Our target is a hydrogenase maturation protease from Alphaproteobacteria: MLLIGYGNPGRGDDGLGPAFSETMAAKGLPSWEIDTDYQLVAEHAFDVSQHDLVVFADAEIGASVPYSFREIKPGAQEVLGSHSLVPETVLALCQTLYGAEPRAYVLGISGKDFGEVKEGLSAEAQANLAEAEGFFLDWAGKLSACTA

Our starting design is a minibinder of 93 residues: GKAIVRALQKRKRGLQGQLRILQVPLQKLMRLLQRLIRYERLMARGEPTGSDLTKAQTKALKAKTILDIRAIIAVMRAINAKVKEVDRQIKAN

The predicted pose of the binder on its target:
């Protein structure tokens, strides 16, 4: 299983994805590969193709507080040339380039302070992050119990 | 020290420059792939593509384009791995 946390830690709450994936990496989750990246890129299509299940974690502006969690499908092919990608486009590349169709989810962590070049999460974002971490650990733990 | 960190930072910038150079052919091949997928859909409907490519040539070029994109991605993944190692070395100093 693959977790990709992405976003810019130097832009306030846009650091939520990296903060999430760094915390999960420090816990040492069995059966999970955990990547932390600045943004989604075409190269991720290969990594995604190597797993049966993928979670993308990032910051969302104006999302459901404290977080949202949803299954996604491959997006339309007409945006394949973008330098900065969204999870649905990475899945479309994964399917087109490598013929793989993993199950995929987006964990969107609510944040509000993305605009300025600064480091650190707002207090509100830190609280939302803690809620998302608790959810993911419970959800991932249930996956492991079903397959054990 | 300070000289080691500067050398590592210069190496990181060089690696990032290589990634930017590779984005140019990657984007061109991605746009070509998108066009070839569109041509195949139009041909399946019996509609004109505006291209001189035959159905067989379109299929062959699409397969080649996919392989070329995969090859560029493999190179970029190797460069990204080097960037991550350089970052780890910077943090250690």
């Amino acid at each position: 299983m693959l977790l990709i946390g992405y976003g810019n830690p130097g832009r306030g709450d846009d650091g939520l994805g990296p903060a999430f994936s760094e915390t999960m990496a420090a816990k040492g989750l069995p059966s999970w590969e955990i990547d932390t990246d600045y943004q989604l890129v075409a190269e991720h299509a290969f990594d995604v193709s190597q797993h049966d299940l993928v979670v993308f974690a990032d910051a969302e502006i104006g999302a459901s507080v404290p977080y949202s969690f949803r299954e996604i499908k491959p997006g339309a092919q007409e945006v394949l040339g973008s330098h900065s990608l969204v999870p649905e486009t990475v899945l479309a590349l994964c399917q087109t380039l490598y013929g793989a169709e993993p199950r995929a989810y987006v964990l969107g962590i609510s944040g509000k302070d993305f605009g300025e070049v600064k480091e650190g999460l707002s207090a509100e974002a830190q609280a939302n992050l803690a809620e998302a971490e608790g959810f993911f650990l419970d959800w991932a733990g249930k996956l492991s119990a079903c397959t054990a | 020290g300070k000289a080691i960190v500067r050398a590592l930072q210069k190496r990181k910038r060089g690696l990032q420059g290589q990634l930017r150079i590779l984005q140019v052919p990657l984007q061109k091949l991605m746009r070509l792939l998108q066009r070839l997928i569109r041509y195949e859909r139009l041909m399946a409907r019996g509609e004109p593509t505006g291209s001189d490519l035959t159905k067989a040539q379109t299929k062959a070029l699409k397969a080649k384009t996919i392989l070329d994109i995969r090859a560029i991605i493999a190179v970029m993944r190797a460069i990204n791995a080097k960037v991550k190692e350089v970052d780890r070395q910077i943090k250690a100093n």

The site has a largely nonpolar patch around the target's Leu93, Thr96, Leu97 and Tyr98, an acidic stretch with Asp37, Glu43 and Asp47, and a loop from Gln77 to His83. The binder's first helix meets the patch and the loop, while its second spans the patch and the acids. Every structure and every change in binding you'll hear about is computed, not measured.

## Variant 1: positions 70 and 80

The predicted affinity conferred by Arg70Phe and Asn80Lys trails that of the starting design by a wide margin. On the second helix, Arg70 lies against the target's Leu97 and Tyr98, and Asn80 hydrogen-bonds to Glu43. The variant can't be placed reliably, so we can't tell which substitution is responsible.

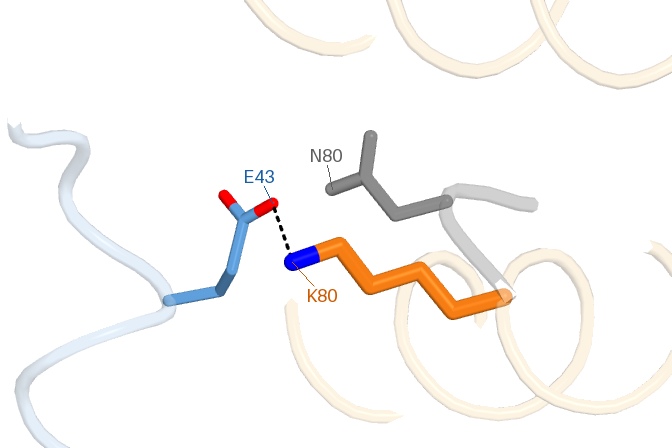
Asn80Lys near the target's Glu43, with the old side chain gray, the new one orange and target residues blue. Dashes in these pictures mark polar contacts in a single prediction; some don't hold up in repeat predictions, and the text doesn't count them.

## Variant 2: positions 33, 37 and 84

So here's the deal with Leu33Phe, Ile37Val and Lys84Leu: the variant is predicted to bind much worse. Originally, Leu33 rests on the target's Thr96, Ile37 grazes Gln77 and Thr96, and Lys84 forms a salt bridge with Asp37. Leucine can't make that bridge, which may contribute, but again no dependable arrangement emerges.

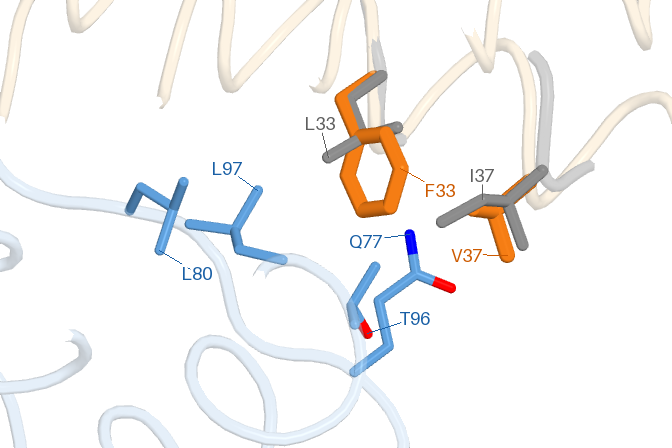
Leu33Phe and Ile37Val beside the target's Gln77, Leu80, Thr96 and Leu97.

## Variant 3: positions 33 and 77

We make Leu33Lys and Arg77Asn, and the modelled hold on the target is far looser. We've put a charge beside the target's Thr96 and removed an arginine that touches Glu43 and Phe46 and pairs with Asp47. Either could hurt, and the new contacts are too uncertain to read.

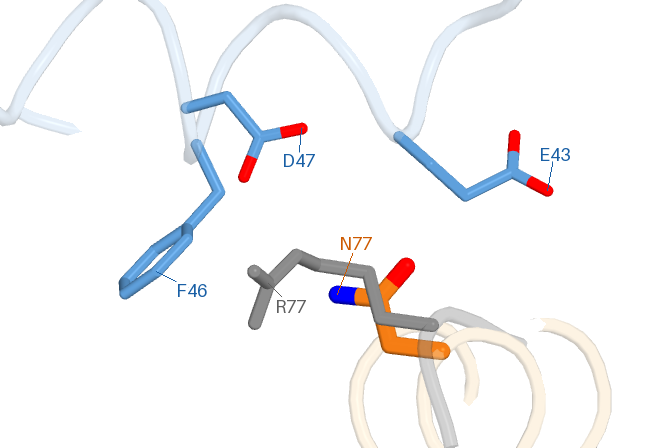
Arg77Asn laid onto the earlier design's pose, with the target's Glu43, Phe46 and Asp47.

## Variant 4: positions 27 and 35

Gln27Met with Arg35Gln is likely a wash for predicted binding. Gln27 brushes the target's Gly81, Ser82 and His83, methionine brushes just Gly81, and position 35 makes no lasting contact either way. The binder's Arg77 and Asn80 also lose touch with Glu43, apparently at little net cost. Our working design is still the starting one.

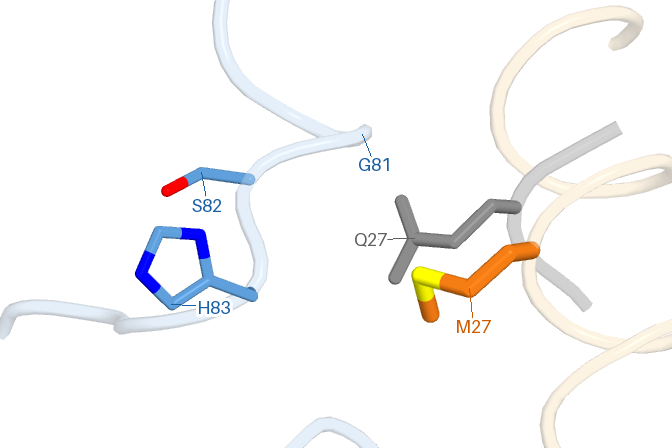
Gln27Met beside the target's Gly81, Ser82 and His83.

## Variant 5: positions 26, 33 and 66

Under Leu26Ile, Leu33Asp and Ile66His, the interface is expected to become much weaker. Ile26 sits closer against the target's Ala42, but Asp33 hardly reaches Thr96, and position 66 leaves Leu97 for Thr96. The binder shifts, losing Gln34's contacts with Glu78 and Arg77's bridge to Asp47. Polar side chains plausibly suit this greasy patch poorly.

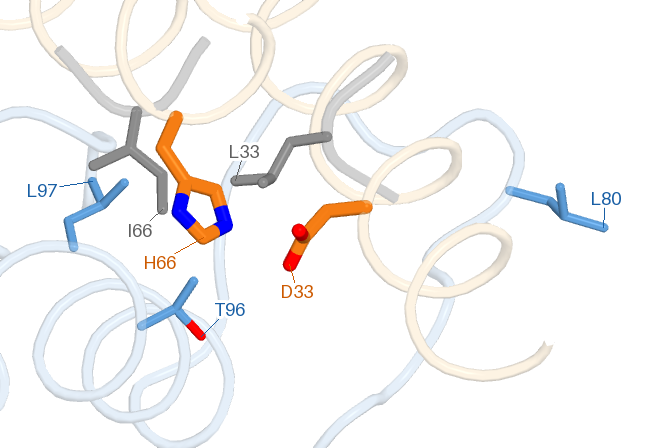
Ile66His and Leu33Asp with the target's Leu80, Thr96 and Leu97.

## Variant 6: positions 70, 73 and 76

The computed affinity with Arg70Met, Ile73Val and Met76Leu falls below the working design's. Met70 still meets the target's Leu97 and Tyr98, and Leu76 still meets Glu43. The smaller Val73 keeps Glu43 but loses Ala42. Such similar contacts don't really explain the drop.

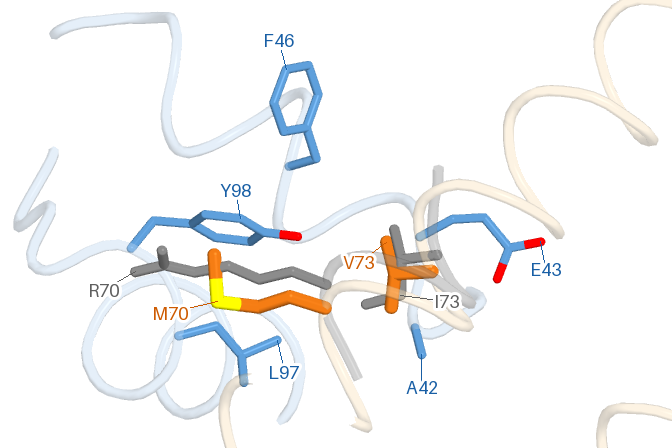
Ile73Val and Arg70Met with the target's Ala42, Glu43, Phe46, Leu97 and Tyr98.

## Variant 7: positions 19, 33 and 34

Here's the story with Leu19Ala, Leu33Tyr and Gln34Arg: predicted binding is far worse. Position 19 stays clear of the target, and Tyr33 adds the target's Leu80 to its Thr96 contact. Arg34 touches Glu78 and Leu80, but its backbone hydrogen bond goes to Leu80, where glutamine's goes to Glu78. That switch might matter, though nothing isolates it.

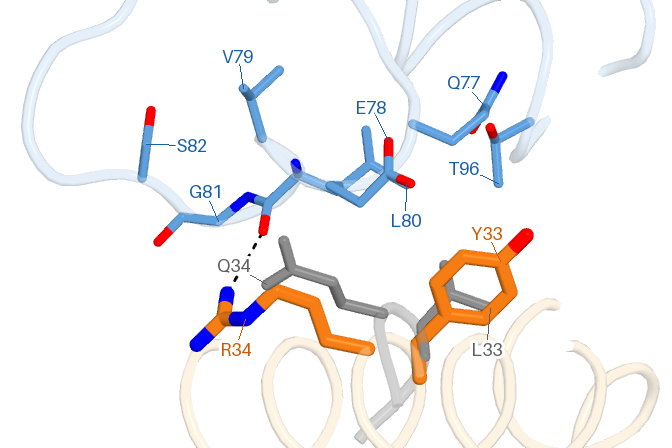
Gln34Arg and Leu33Tyr with the target's Gln77 to Ser82 loop and Thr96.

## Variant 8: positions 19 and 73

The change is Leu19Phe with Ile73Met, and the predicted grip is looser. Phe19 now reaches the target's Glu43, and Met73 adds Leu97 to Ala42 and Glu43. But the binder's Gln34 lets go of Glu78, and Arg77 loses its bridge to Asp47. Local gains may be outweighed by losses elsewhere.

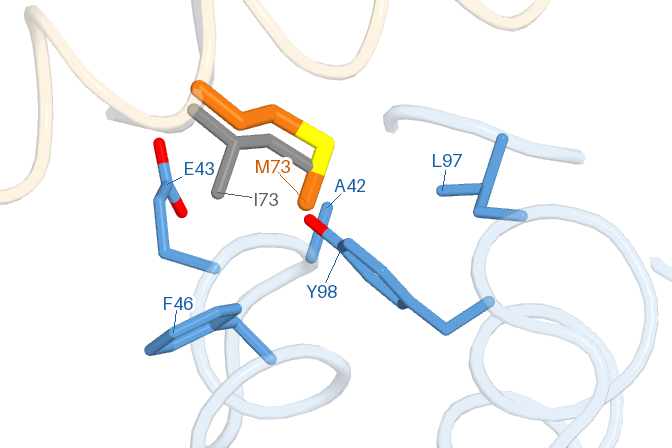
Ile73Met among the target's Ala42, Glu43, Phe46, Leu97 and Tyr98.

## Variant 9: positions 30 and 73

Met30Leu with Ile73Phe is likely an improvement in computed binding. Where Met30 presses on the target's Leu93, leucine only skims it, along with Ala42 and Leu80. Phe73 keeps Ala42 and Glu43 and extends to Leu97 and Tyr98, so the ring plausibly fills nonpolar space.

The binder's Gln23 gains a hydrogen bond to Glu43, and Gln34 reaches Val79. Meanwhile, Arg77 loses Glu43 and Asp47, and Asn80 loses its hydrogen bond. We carry both substitutions into the working design.

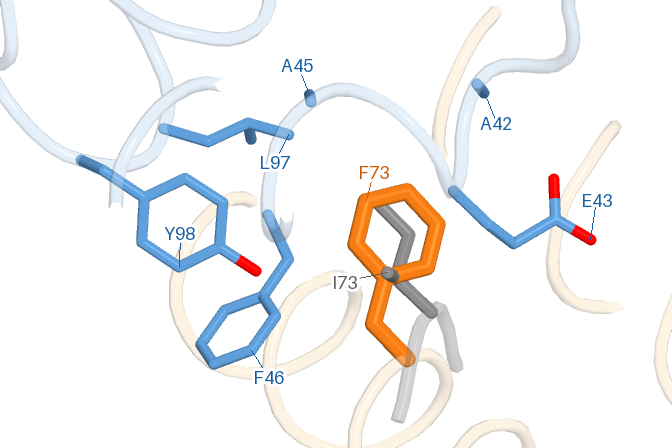
Ile73Phe among the target's Ala42, Glu43, Phe46, Leu97 and Tyr98.

## Variant 10: positions 33 and 73

Under Leu33Phe and Phe73Ile, the modelled interface becomes much weaker. Phe33 touches the target's Leu97 as well as Thr96, but Ile73 retains only Glu43. The binder's Arg77 recovers Asp47, while Gln23 loses Glu43. A ring at 33 apparently doesn't make up for the one removed at 73, and may itself fit badly.

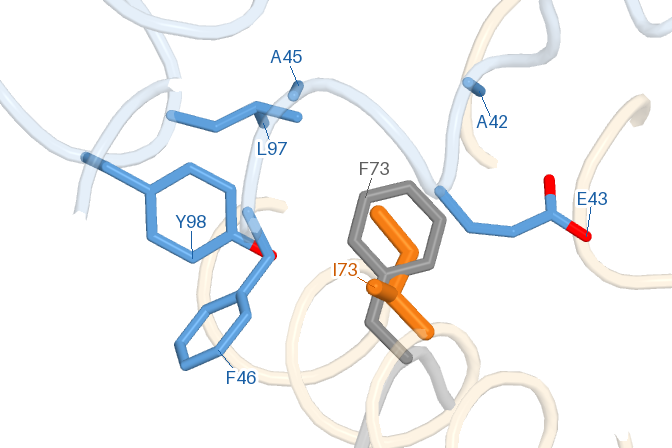
Phe73Ile with the target's Ala42, Glu43, Phe46, Leu97 and Tyr98.

## Variant 11: positions 33 and 73

The predicted affinity from Leu33His and Phe73Thr lags far behind the working design's. His33 adds a hydrogen bond to the target's Thr96, and Thr73 meets Ala42 and Leu93, giving up Glu43, Leu97 and Tyr98. The binder sits differently altogether, perhaps because these more polar residues no longer support the old fit.

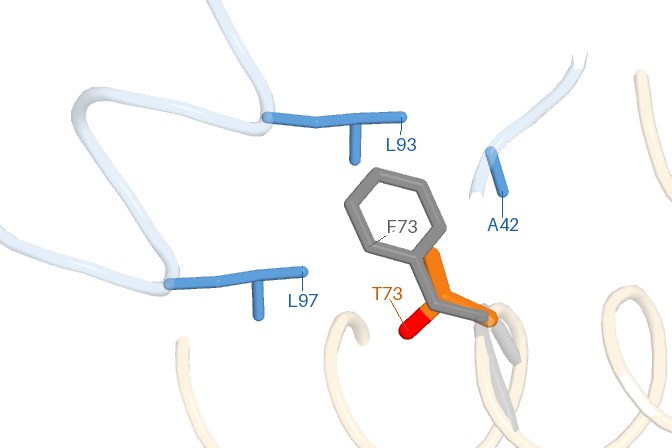
Phe73Thr with the target's Ala42, Leu93 and Leu97, the old binder laid onto the new pose.

## Variant 12: positions 30 and 73

Here's the deal with Leu30Lys and Phe73Asn: we expect much worse binding. We've put a charge near the target's Ala42, Leu80 and Leu93, and an amide where the ring meets Leu97 and Tyr98. Burying polar groups is probably costly, though the variant yields no trustworthy placement to inspect.

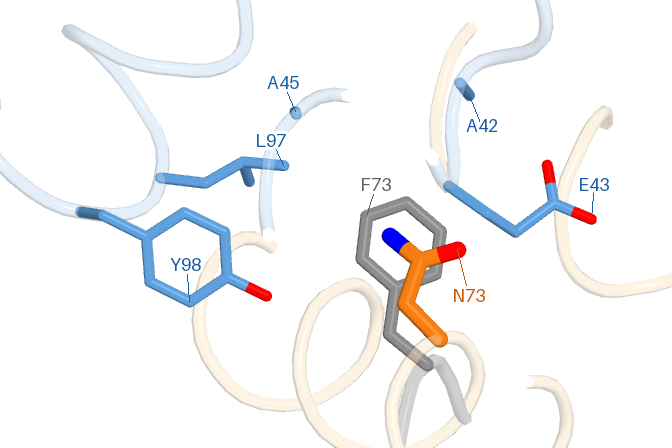
Phe73Asn laid onto the earlier design's pose, with the target's Ala42, Glu43, Leu97 and Tyr98.

## Variant 13: positions 34 and 73

With Gln34Thr and Phe73Asn, the computed hold is looser. Gln34 hydrogen-bonds to the backbone of the target's Glu78 and Leu80, whereas the shorter threonine merely touches Glu78. Asn73 keeps Glu43 and hydrogen-bonds to Tyr98, but loses Ala42 and Leu97. The binder's Arg41 gains a hydrogen bond to Gln77, Arg77 regains Glu43 and Asp47, and Gln23 loses Glu43.

Notice that Asn73 does less badly here than alongside Lys30, which suggests the lysine adds harm of its own.

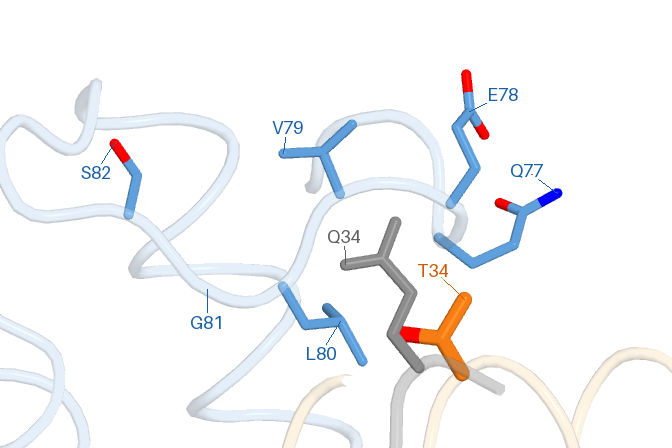
Gln34Thr beside the target's loop from Gln77 to Ser82.

## Variant 14: positions 19, 73 and 80

Leu19Trp, Phe73Ile and Asn80Arg together are likely a step forward in predicted binding. Neither Leu19 nor Asn80 holds the target in the working design. Now Trp19 and Arg80 both lie against the target's Val41 and Glu43, with Trp19 hydrogen-bonding to Glu43 and Arg80 forming salt bridges to Asp37 and Glu43. The binder's Arg77 regains Glu43 and Asp47, and Lys84 pairs with Asp37, though Gln23 loses its bond.

Ile73 keeps only Glu43, so richer contact with the acidic stretch plausibly outweighs losing the ring. All three substitutions enter the working design.

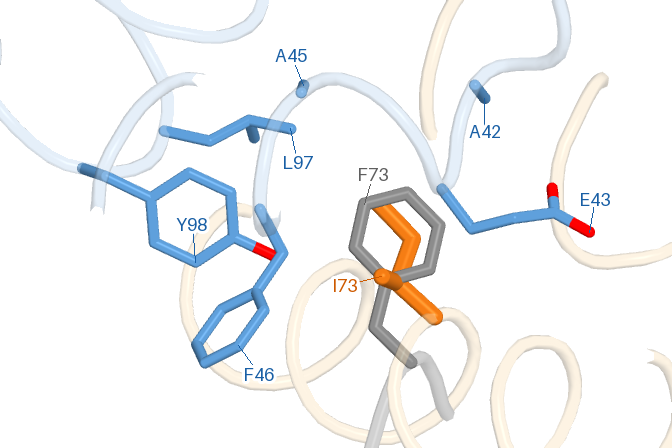
Phe73Ile beside the target's Ala42, Glu43, Phe46, Leu97 and Tyr98.

## Variant 15: positions 30, 52 and 76

Under Leu30Met, Asp52Gly and Met76Lys, the predicted interface is neither stronger nor weaker. Met30 settles against the target's Leu80 and Leu93, which leucine only skims, and Ile73 regains Ala42. Position 52, in a binder loop, stays away from the target. Lys76 touches Glu43 as methionine does, without forming a salt bridge. We keep the working design.

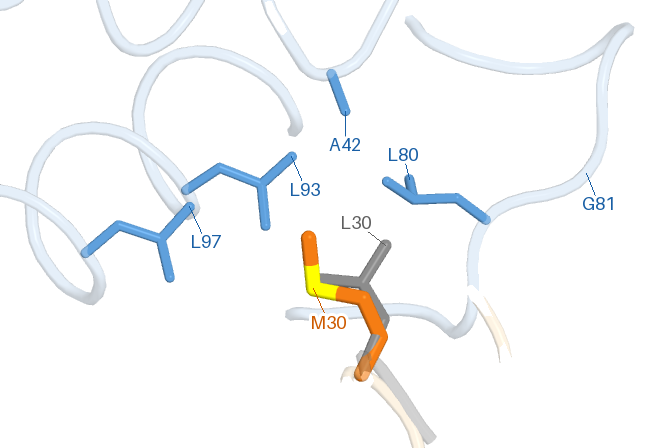
Leu30Met with the target's Ala42, Leu80, Gly81, Leu93 and Leu97.

## Variant 16: positions 30, 33 and 77

The modelled affinity conferred by Leu30Phe, Leu33Tyr and Arg77Leu roughly equals the working design's. Phe30 rests on the target's Leu93, Tyr33 keeps Thr96, and Leu77 keeps Glu43 and Phe46 without the Asp47 bridge. The binder's Ile66 gains Thr96 and Ile73 gains Ala42. Arg70 trades its backbone hydrogen bond to Leu97 for packing, and Arg80 loses Asp37 and Val41. Added packing may offset the lost polar contacts, and we adopt none of these substitutions.

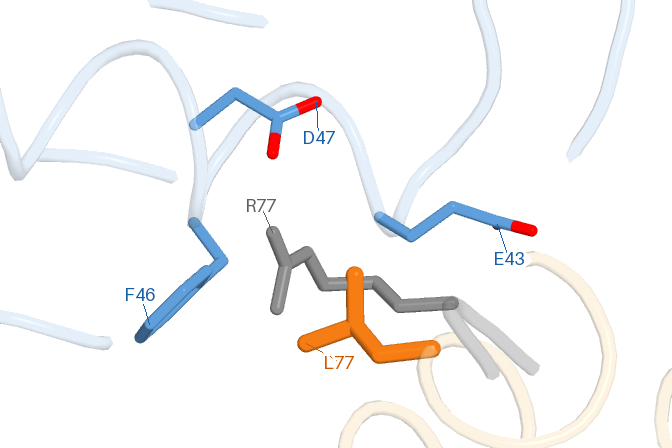
Arg77Leu beside the target's Glu43, Phe46 and Asp47.

## What this target wants

The best design overall is variant 14, which carries Leu19Trp, Met30Leu and Asn80Arg relative to the start. It is predicted to bind better than the starting design, with a confidently modelled interface: GKAIVRALQKRKRGLQGQWRILQVPLQKLLRLLQRLIRYERLMARGEPTGSDLTKAQTKALKAKTILDIRAIIAVMRAIRAKVKEVDRQIKAN

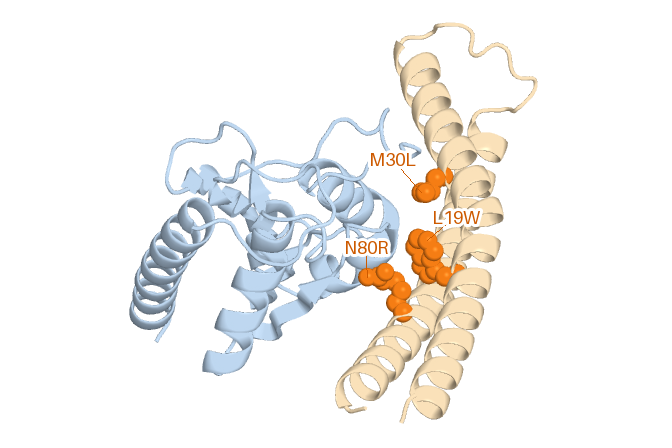
The final complex, with the target pale blue, the binder pale orange and side chains that differ from the start as orange spheres.

Since substitutions always come in groups, the lessons are inferences. At the target's acidic stretch, the predictions favor the binder's Trp19 and Arg80 together around Val41 and Glu43, with Lys84 facing Asp37. Arg77 pairs with Asp47, though leucine can serve there.

At the nonpolar patch, they favor hydrophobic side chains on the binder: leucine, methionine or phenylalanine at 30, leucine at 33, isoleucine at 66 and 69, and isoleucine or phenylalanine at 73, depending on the other residues. Tyrosine at 33 is tolerated in just one combination. They also favor keeping Arg70 against the target's Leu97 and Tyr98, and Gln34 bonded to the backbone of Glu78.

They disfavor charges at 30 and 33, histidine at 33 or 66, and small or polar residues at 73. And a new contact is only worth having if the rest of the interface can accommodate it.